Researcher: The target is an HTH arsR-type domain-containing protein from an unclassified Candidatus Izimaplasma: MKDLTALFKVLSDETRIRIINLLSKKSLCVCELVEILELSQPKISKHIAKLREIDIVDTKRDEQFIYYSIKTNNHLYLQLLTTIFTSITDNEVLNDDLKKLDAKNTFKCSGGLL

The starting binder is a nanobody, numbered sequentially rather than by an antibody scheme: EVQLVESGGGLVQPGGSLRLSCVGSGRFSRVNSVGWYRQAPGQEPEFLARIYNNKTKVYADSVKGRFTISRDLAKSTVYLQMDYLKPEDTAVYYCNAARMFLSEEAWGQGTQVTVSS

In silico complex, binder last:
Amino acid sequence: MKDLTALFKVLSDETRIRIINLLSKKSLCVCELVEILELSQPKISKHIAKLREIDIVDTKRDEQFIYYSIKTNNHLYLQLLTTIFTSITDNEVLNDDLKKLDAKNTFKCSGGLL
Amino acid sequence: EVQLVESGGGLVQPGGSLRLSCVGSGRFSRVNSVGWYRQAPGQEPEFLARIYNNKTKVYADSVKGRFTISRDLAKSTVYLQMDYLKPEDTAVYYCNAARMFLSEEAWGQGTQVTVSS
Repeated sequence: MKDLTALFKVLSDETRIRIINLLSKKSLCVCELVEILELSQPKISKHIAKLREIDIVDTKRDEQFIYYSIKTNNHLYLQLLTTIFTSITDNEVLNDDLKKLDAKNTFKCSGGLL
Repeated sequence: EVQLVESGGGLVQPGGSLRLSCVGSGRFSRVNSVGWYRQAPGQEPEFLARIYNNKTKVYADSVKGRFTISRDLAKSTVYLQMDYLKPEDTAVYYCNAARMFLSEEAWGQGTQVTVSS
């Protein structure tokens, strides 16, 4: 019961929904989130701390940056998040976030063709 | 795993059109998005367009209005319609597939597009 209510409390905030949506697509550091979301670094870091408190994100250090991603070990969380982000259509805020994510070209997180 | 094959490239005159196809196989049903990139010799790869499972379409500013991405789910195929082609559109074009929550991406082998008179 605590895990379920904790997830819904986290999802009850627009900024955290935007962060989770982006992290569901790509591993990102705080500076990339600042650039995409156009919010202050202290504000984004505060929201990330709340995501870490419920253990929904993983961290990986790559050189001088810490990258965040959604943990894949909680099947309930993954099922709910998948349903939410595959069912939402025509949300301008989330679509604009994805536009900025895809337009950004960075080699920090890529080992592939880029 | 997902495998991608691009086709539809070729030689076209300036102002002409081409439609590229990206055909997916394997675990393609688990893919959340498919995108198109291009790379000219000596240049960095460039993002062009991406289509997500929720029907969101994203375009780079450099091609917006000239390129259109679309999907045929029955054929496991994503298309890139390219209109008003210019010599600077000459490159190898690649498609890319990504899943949600995973950092893994699948890439095709590329198809050459040459815009020249």

How does it sit?

Modeller: CDR2 and nearby framework residues lie against the target's helical N95, L98, K99 and D102, with the binder's R50 forming a salt bridge to D102. CDR3 meets the target around S24, I70, L78, L81 and T82. All structures and outcomes here are computed predictions, not measurements.

Researcher: In CDR2, Y52 rests against the target's K25, L98 and D102 and hydrogen-bonds to D102, while V58 touches its K99. What does Y52K/V58S do?

Modeller: Predicted binding is sharply reduced, and no reliable pose emerges. Losing both an aromatic ring and a nonpolar contact may be responsible, but the two effects cannot be separated.

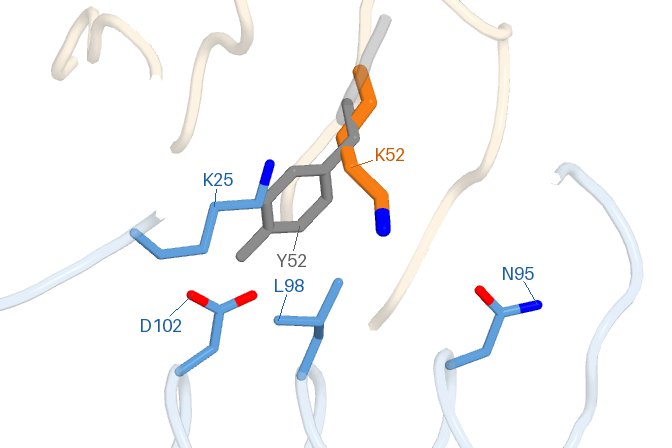
Y52K beside the target's K25, N95, L98 and D102, with the old side chain gray, the new one orange and target residues blue. Throughout, dashed lines are the polar contacts of just the one model drawn; the description keeps to bonds found in a majority of the models.

Researcher: And Y52Q alone, with an amide replacing that ring?

Modeller: It underperforms in silico. Q52 only grazes the target's K25 and L98 and loses D102, and the binder's T56 leaves the target's N95. Glutamine probably offers too little surface to fill the site.

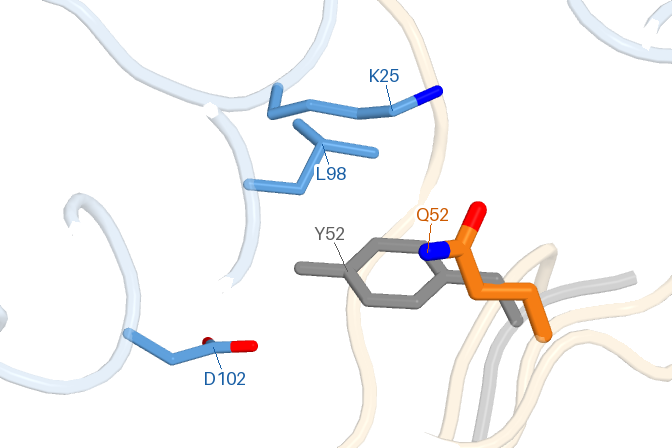
Y52Q with the target's K25, L98 and D102.

Researcher: V58 lies against the target's K99. How does V58E fare?

Modeller: It is predicted to weaken binding greatly, leaving the placement uncertain. Glutamate might seem a natural partner for lysine, but the target's L98 and D102 are also close, so an acid may be poorly accommodated.

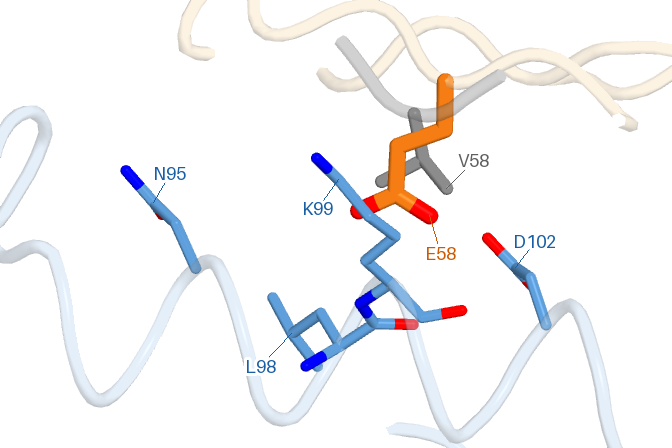
V58E with the target's N95, L98, K99 and D102.

Researcher: N54 in CDR2 touches the target's T86 and hydrogen-bonds to its I88 backbone. What about N54Y?

Modeller: Predicted binding is essentially unchanged, so the starting sequence remains the working design. Y54 finds no lasting partner and the pose shifts. The binder's T56 loses the target's N95, but its N53 and K55 reach the target's T86 and T89, perhaps compensating.

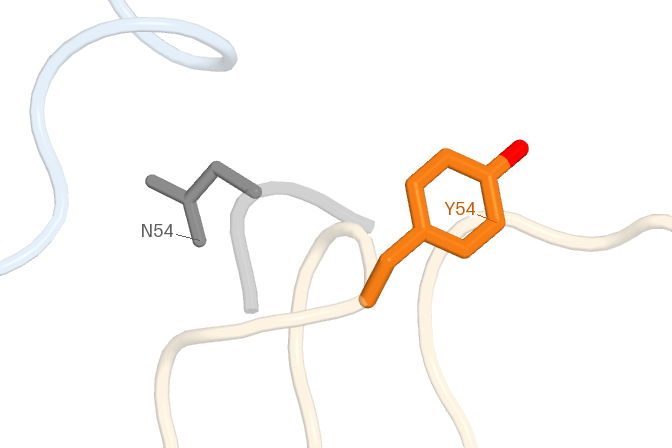
N54Y with the old binder laid onto the new pose and no target residue near enough to draw.

Researcher: Y52M/Y59R replaces the ring among the target's K25, L98 and D102, plus a CDR2 tyrosine that skims its K99. What happens?

Modeller: Predicted binding is weaker. M52 keeps only L98, and R59 still just skims K99. The pose moves, with gains that include a salt bridge from the binder's E44 to the target's K108, while T56 again loses the target's N95. The missing ring is a plausible cause, though not isolated here.

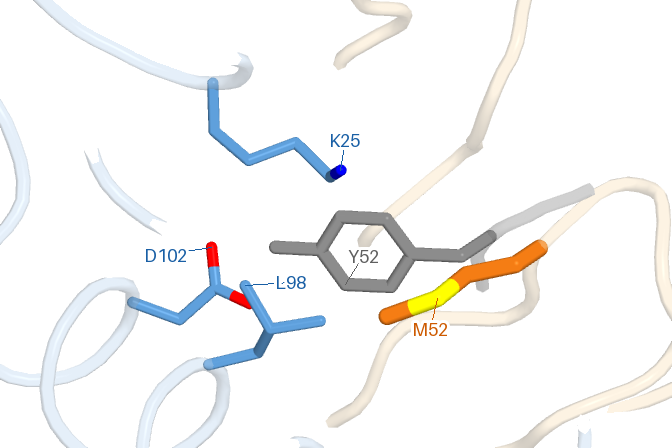
Y52M with the target's K25, L98 and D102.

Researcher: What if Y52N puts a shorter amide among those same target residues?

Modeller: That is predicted to impair binding. N52 merely brushes the target's K25, the pose shifts, and the binder's T56 separates from the target's N95. Asparagine is likely too small to span the site.

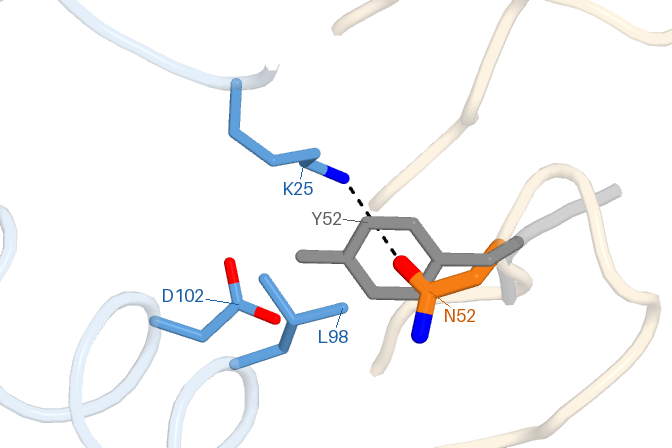
Y52N with the target's K25, L98 and D102.

Researcher: And Y52E, an acid where tyrosine meets the target's K25 and D102?

Modeller: Predicted binding is far weaker, with no dependable pose. Besides removing the ring, this substitution probably brings a repelling charge toward D102.

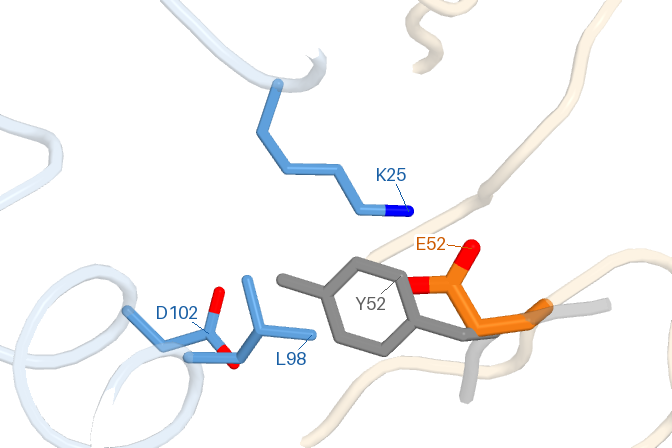
Y52E with the target's K25, L98 and D102.

Researcher: V31 in CDR1 has no stable contact with the target. Does V31L matter?

Modeller: Predicted binding stays about level, and the substitution is not kept. L31 also makes no stable contact, which likely explains the indifference. The binder's M100 trades the target's S24 for F85.

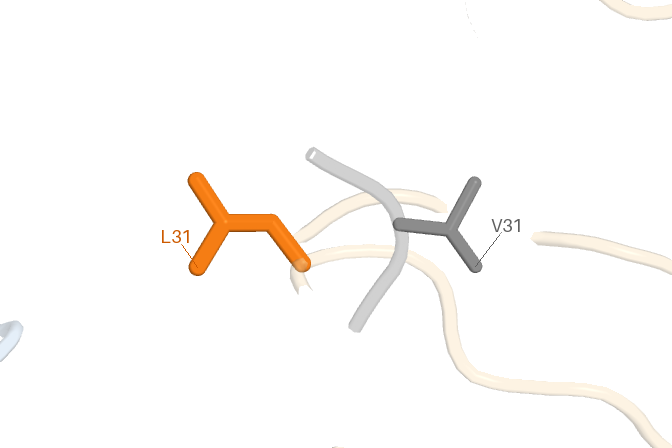
V31L, with no target residue close enough to show.

Researcher: Y52H puts a different ring where tyrosine touches the target's K25, L98 and D102. How does it compare?

Modeller: The variant underperforms in silico. H52 keeps a hydrogen bond to D102 but loses the packing, and the binder's T56 no longer rests against the target's N95. The hydrogen bond alone seems insufficient without tyrosine's broader surface.

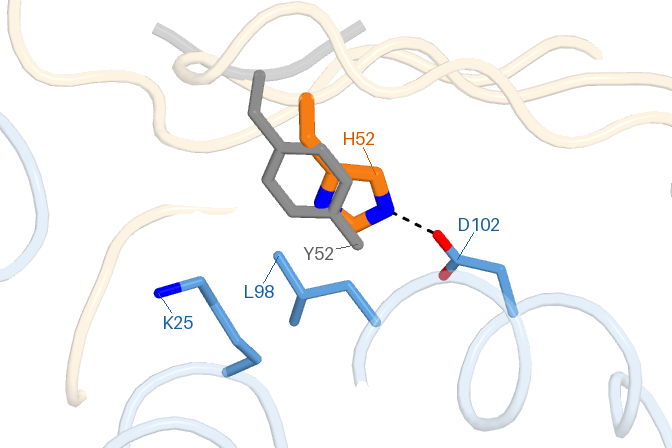
Y52H with the target's K25, L98 and D102.

Researcher: T56 in CDR2 touches and hydrogen-bonds to the target's N95, while S103 in CDR3 has no steady partner. What does T56I/S103R give?

Modeller: Predicted binding is improved, and this becomes the working design. I56 gives up the hydrogen bond but nestles against the target's T89 and N95, and R103 hydrogen-bonds to its S69. The binder's N53 now bonds to the target's F85 backbone and touches T86, as N54 lets go of T86 and I88. The binder's K55 also reaches T89. Isoleucine's larger nonpolar surface may help seat the loop, but neither substitution can take sole credit.

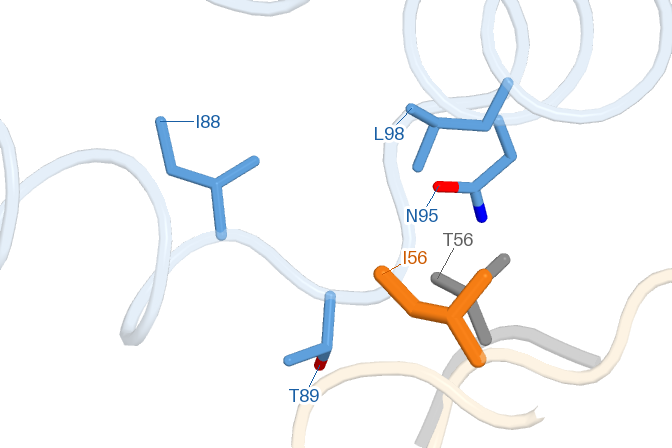
T56I with the target's I88, T89, N95 and L98.

Researcher: N32 in CDR1 lightly brushes the target's K25. What follows from adding N32D?

Modeller: It is predicted to strengthen binding and joins the working design. D32 itself has no stable contact. In CDR3, M100 gains the target's F85 and L102 gains its K26 and S27, while R103 loses its bond to S69. Longer-range attraction to the target's K25 and K26 could contribute, but the contacts do not establish why.

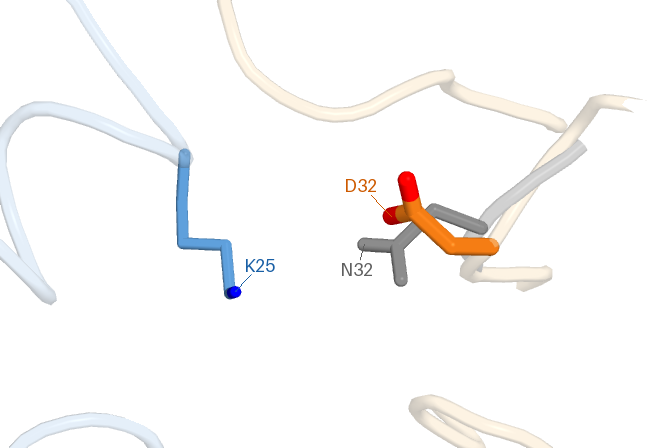
N32D with the target's K25.

Researcher: N53T/L102H changes the binder's asparagine at the target's F85 and T86, and its leucine against K26 and S27. What is the effect?

Modeller: Predicted binding is reduced relative to the working design. T53 loses the backbone bond and hardly reaches T86, H102 makes no lasting contact, and the binder's K55 and I56 leave the target's T89. The gains, including a salt bridge between the binder's D32 and the target's K25, apparently cannot compensate. Either substitution could be responsible.

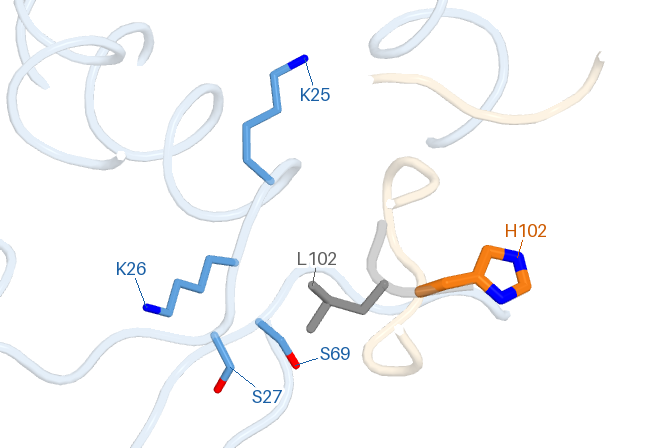
L102H with the target's K25, K26, S27 and S69.

Researcher: In CDR2, R50 pairs with the target's D102, and N53 bonds to its F85 backbone. What about R50A/N53Y?

Modeller: It is predicted to impair binding severely, and no trustworthy pose results. Alanine cannot form the salt bridge, and tyrosine may be too bulky at 53, but their shares of the loss are unknown.

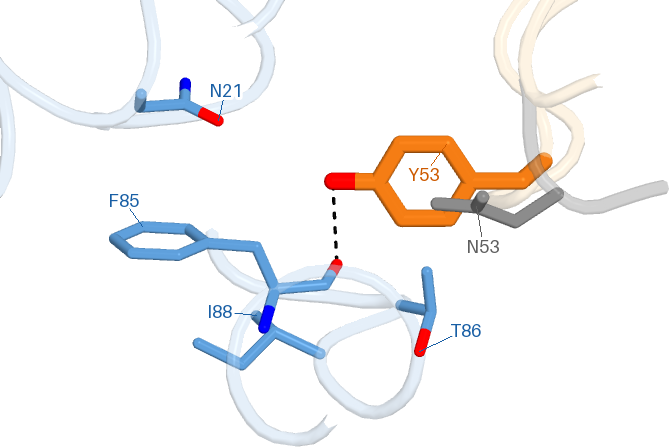
N53Y with the target's N21, F85, T86 and I88.

Researcher: F101 in CDR3 sits among the target's S24, I70, L78, L81 and T82, with a backbone-to-backbone hydrogen bond to S24. How does F101M do?

Modeller: It underperforms badly in silico. M101 retains S24, L78 and L81 but loses I70, T82 and the backbone bond. A rigid, broad ring probably fills this largely hydrophobic pocket and positions the loop better than a flexible chain.

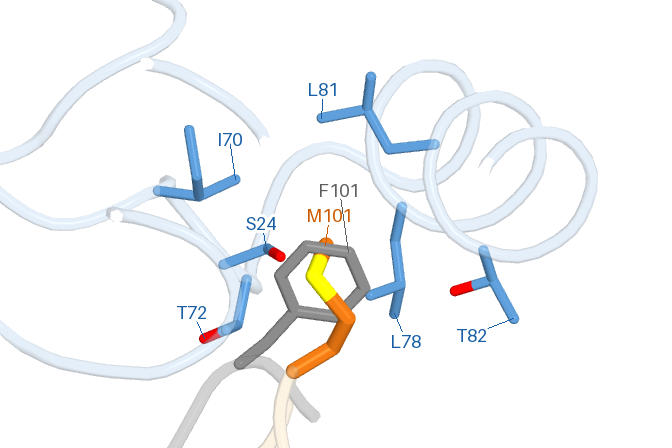
F101M with the target's S24, I70, T72, L78, L81 and T82.

Researcher: Its neighbour M100 lies against the target's S24 and F85. And M100R?

Modeller: Predicted binding is much weaker. R100 hydrogen-bonds to the target's N21 and S24 and touches S24, K25 and F85, yet the pose shifts and the binder's L102 leaves the target's K26 and S27. Holding a positive charge between K25 and F85 may cost more than the new bonds return.

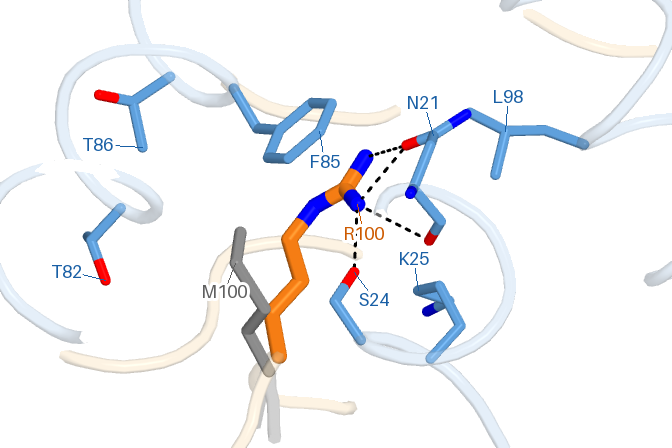
M100R with the target's N21, S24, K25, T82, F85, T86 and L98.

Researcher: N53 meets the target's T86 and F85 backbone. What does N53D do by itself?

Modeller: Predicted binding is greatly reduced. D53 has only a glancing contact with T86, and in the shifted pose the binder's N54 takes over its partners. The binder's K55 loses the target's T89, and M100 loses F85. Aspartate matches asparagine's shape but cannot donate a side-chain hydrogen bond, so it probably suits a backbone carbonyl poorly.

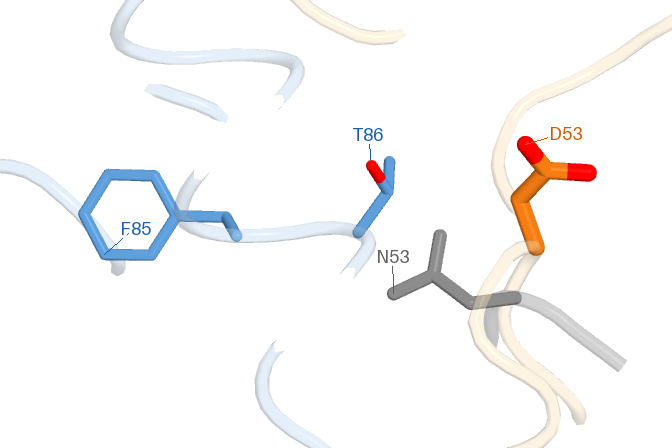
N53D with the target's F85 and T86.

Researcher: Which design comes out best overall?

Modeller: The one carrying N32D/T56I/S103R: EVQLVESGGGLVQPGGSLRLSCVGSGRFSRVDSVGWYRQAPGQEPEFLARIYNNKIKVYADSVKGRFTISRDLAKSTVYLQMDYLKPEDTAVYYCNAARMFLREEAWGQGTQVTVSS

Its predicted binding is far stronger than the starting design's, though confidence in the modelled interface is moderate.

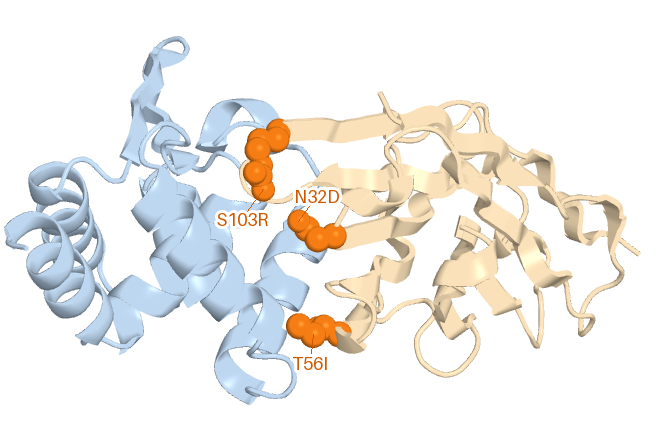
The final complex, with the target pale blue, the binder pale orange and side chains that differ from the start as orange spheres.

Researcher: What does this target want from a binder?

Modeller: The predictions favor two aromatic anchors: Y52 across the target's K25, L98 and D102, and F101 in the pocket lined by its I70, L78 and L81. They also favor a neutral amide at binder position 53 facing the target's F85 backbone, with nonpolar V58 and M100 against the target's helices. The best design has I56 at the target's T89 and N95, R50 paired with its D102 and the binder's L102 against K26 and S27, though none of these is tested alone. Aspartate is favored at binder position 32, while the substitutions at 31 and 54 make little difference.

The predictions argue against replacing either anchor ring, placing acids at binder positions 52, 53 or 58, or putting arginine at 100, even where a nearby charge or an extra hydrogen bond looks inviting.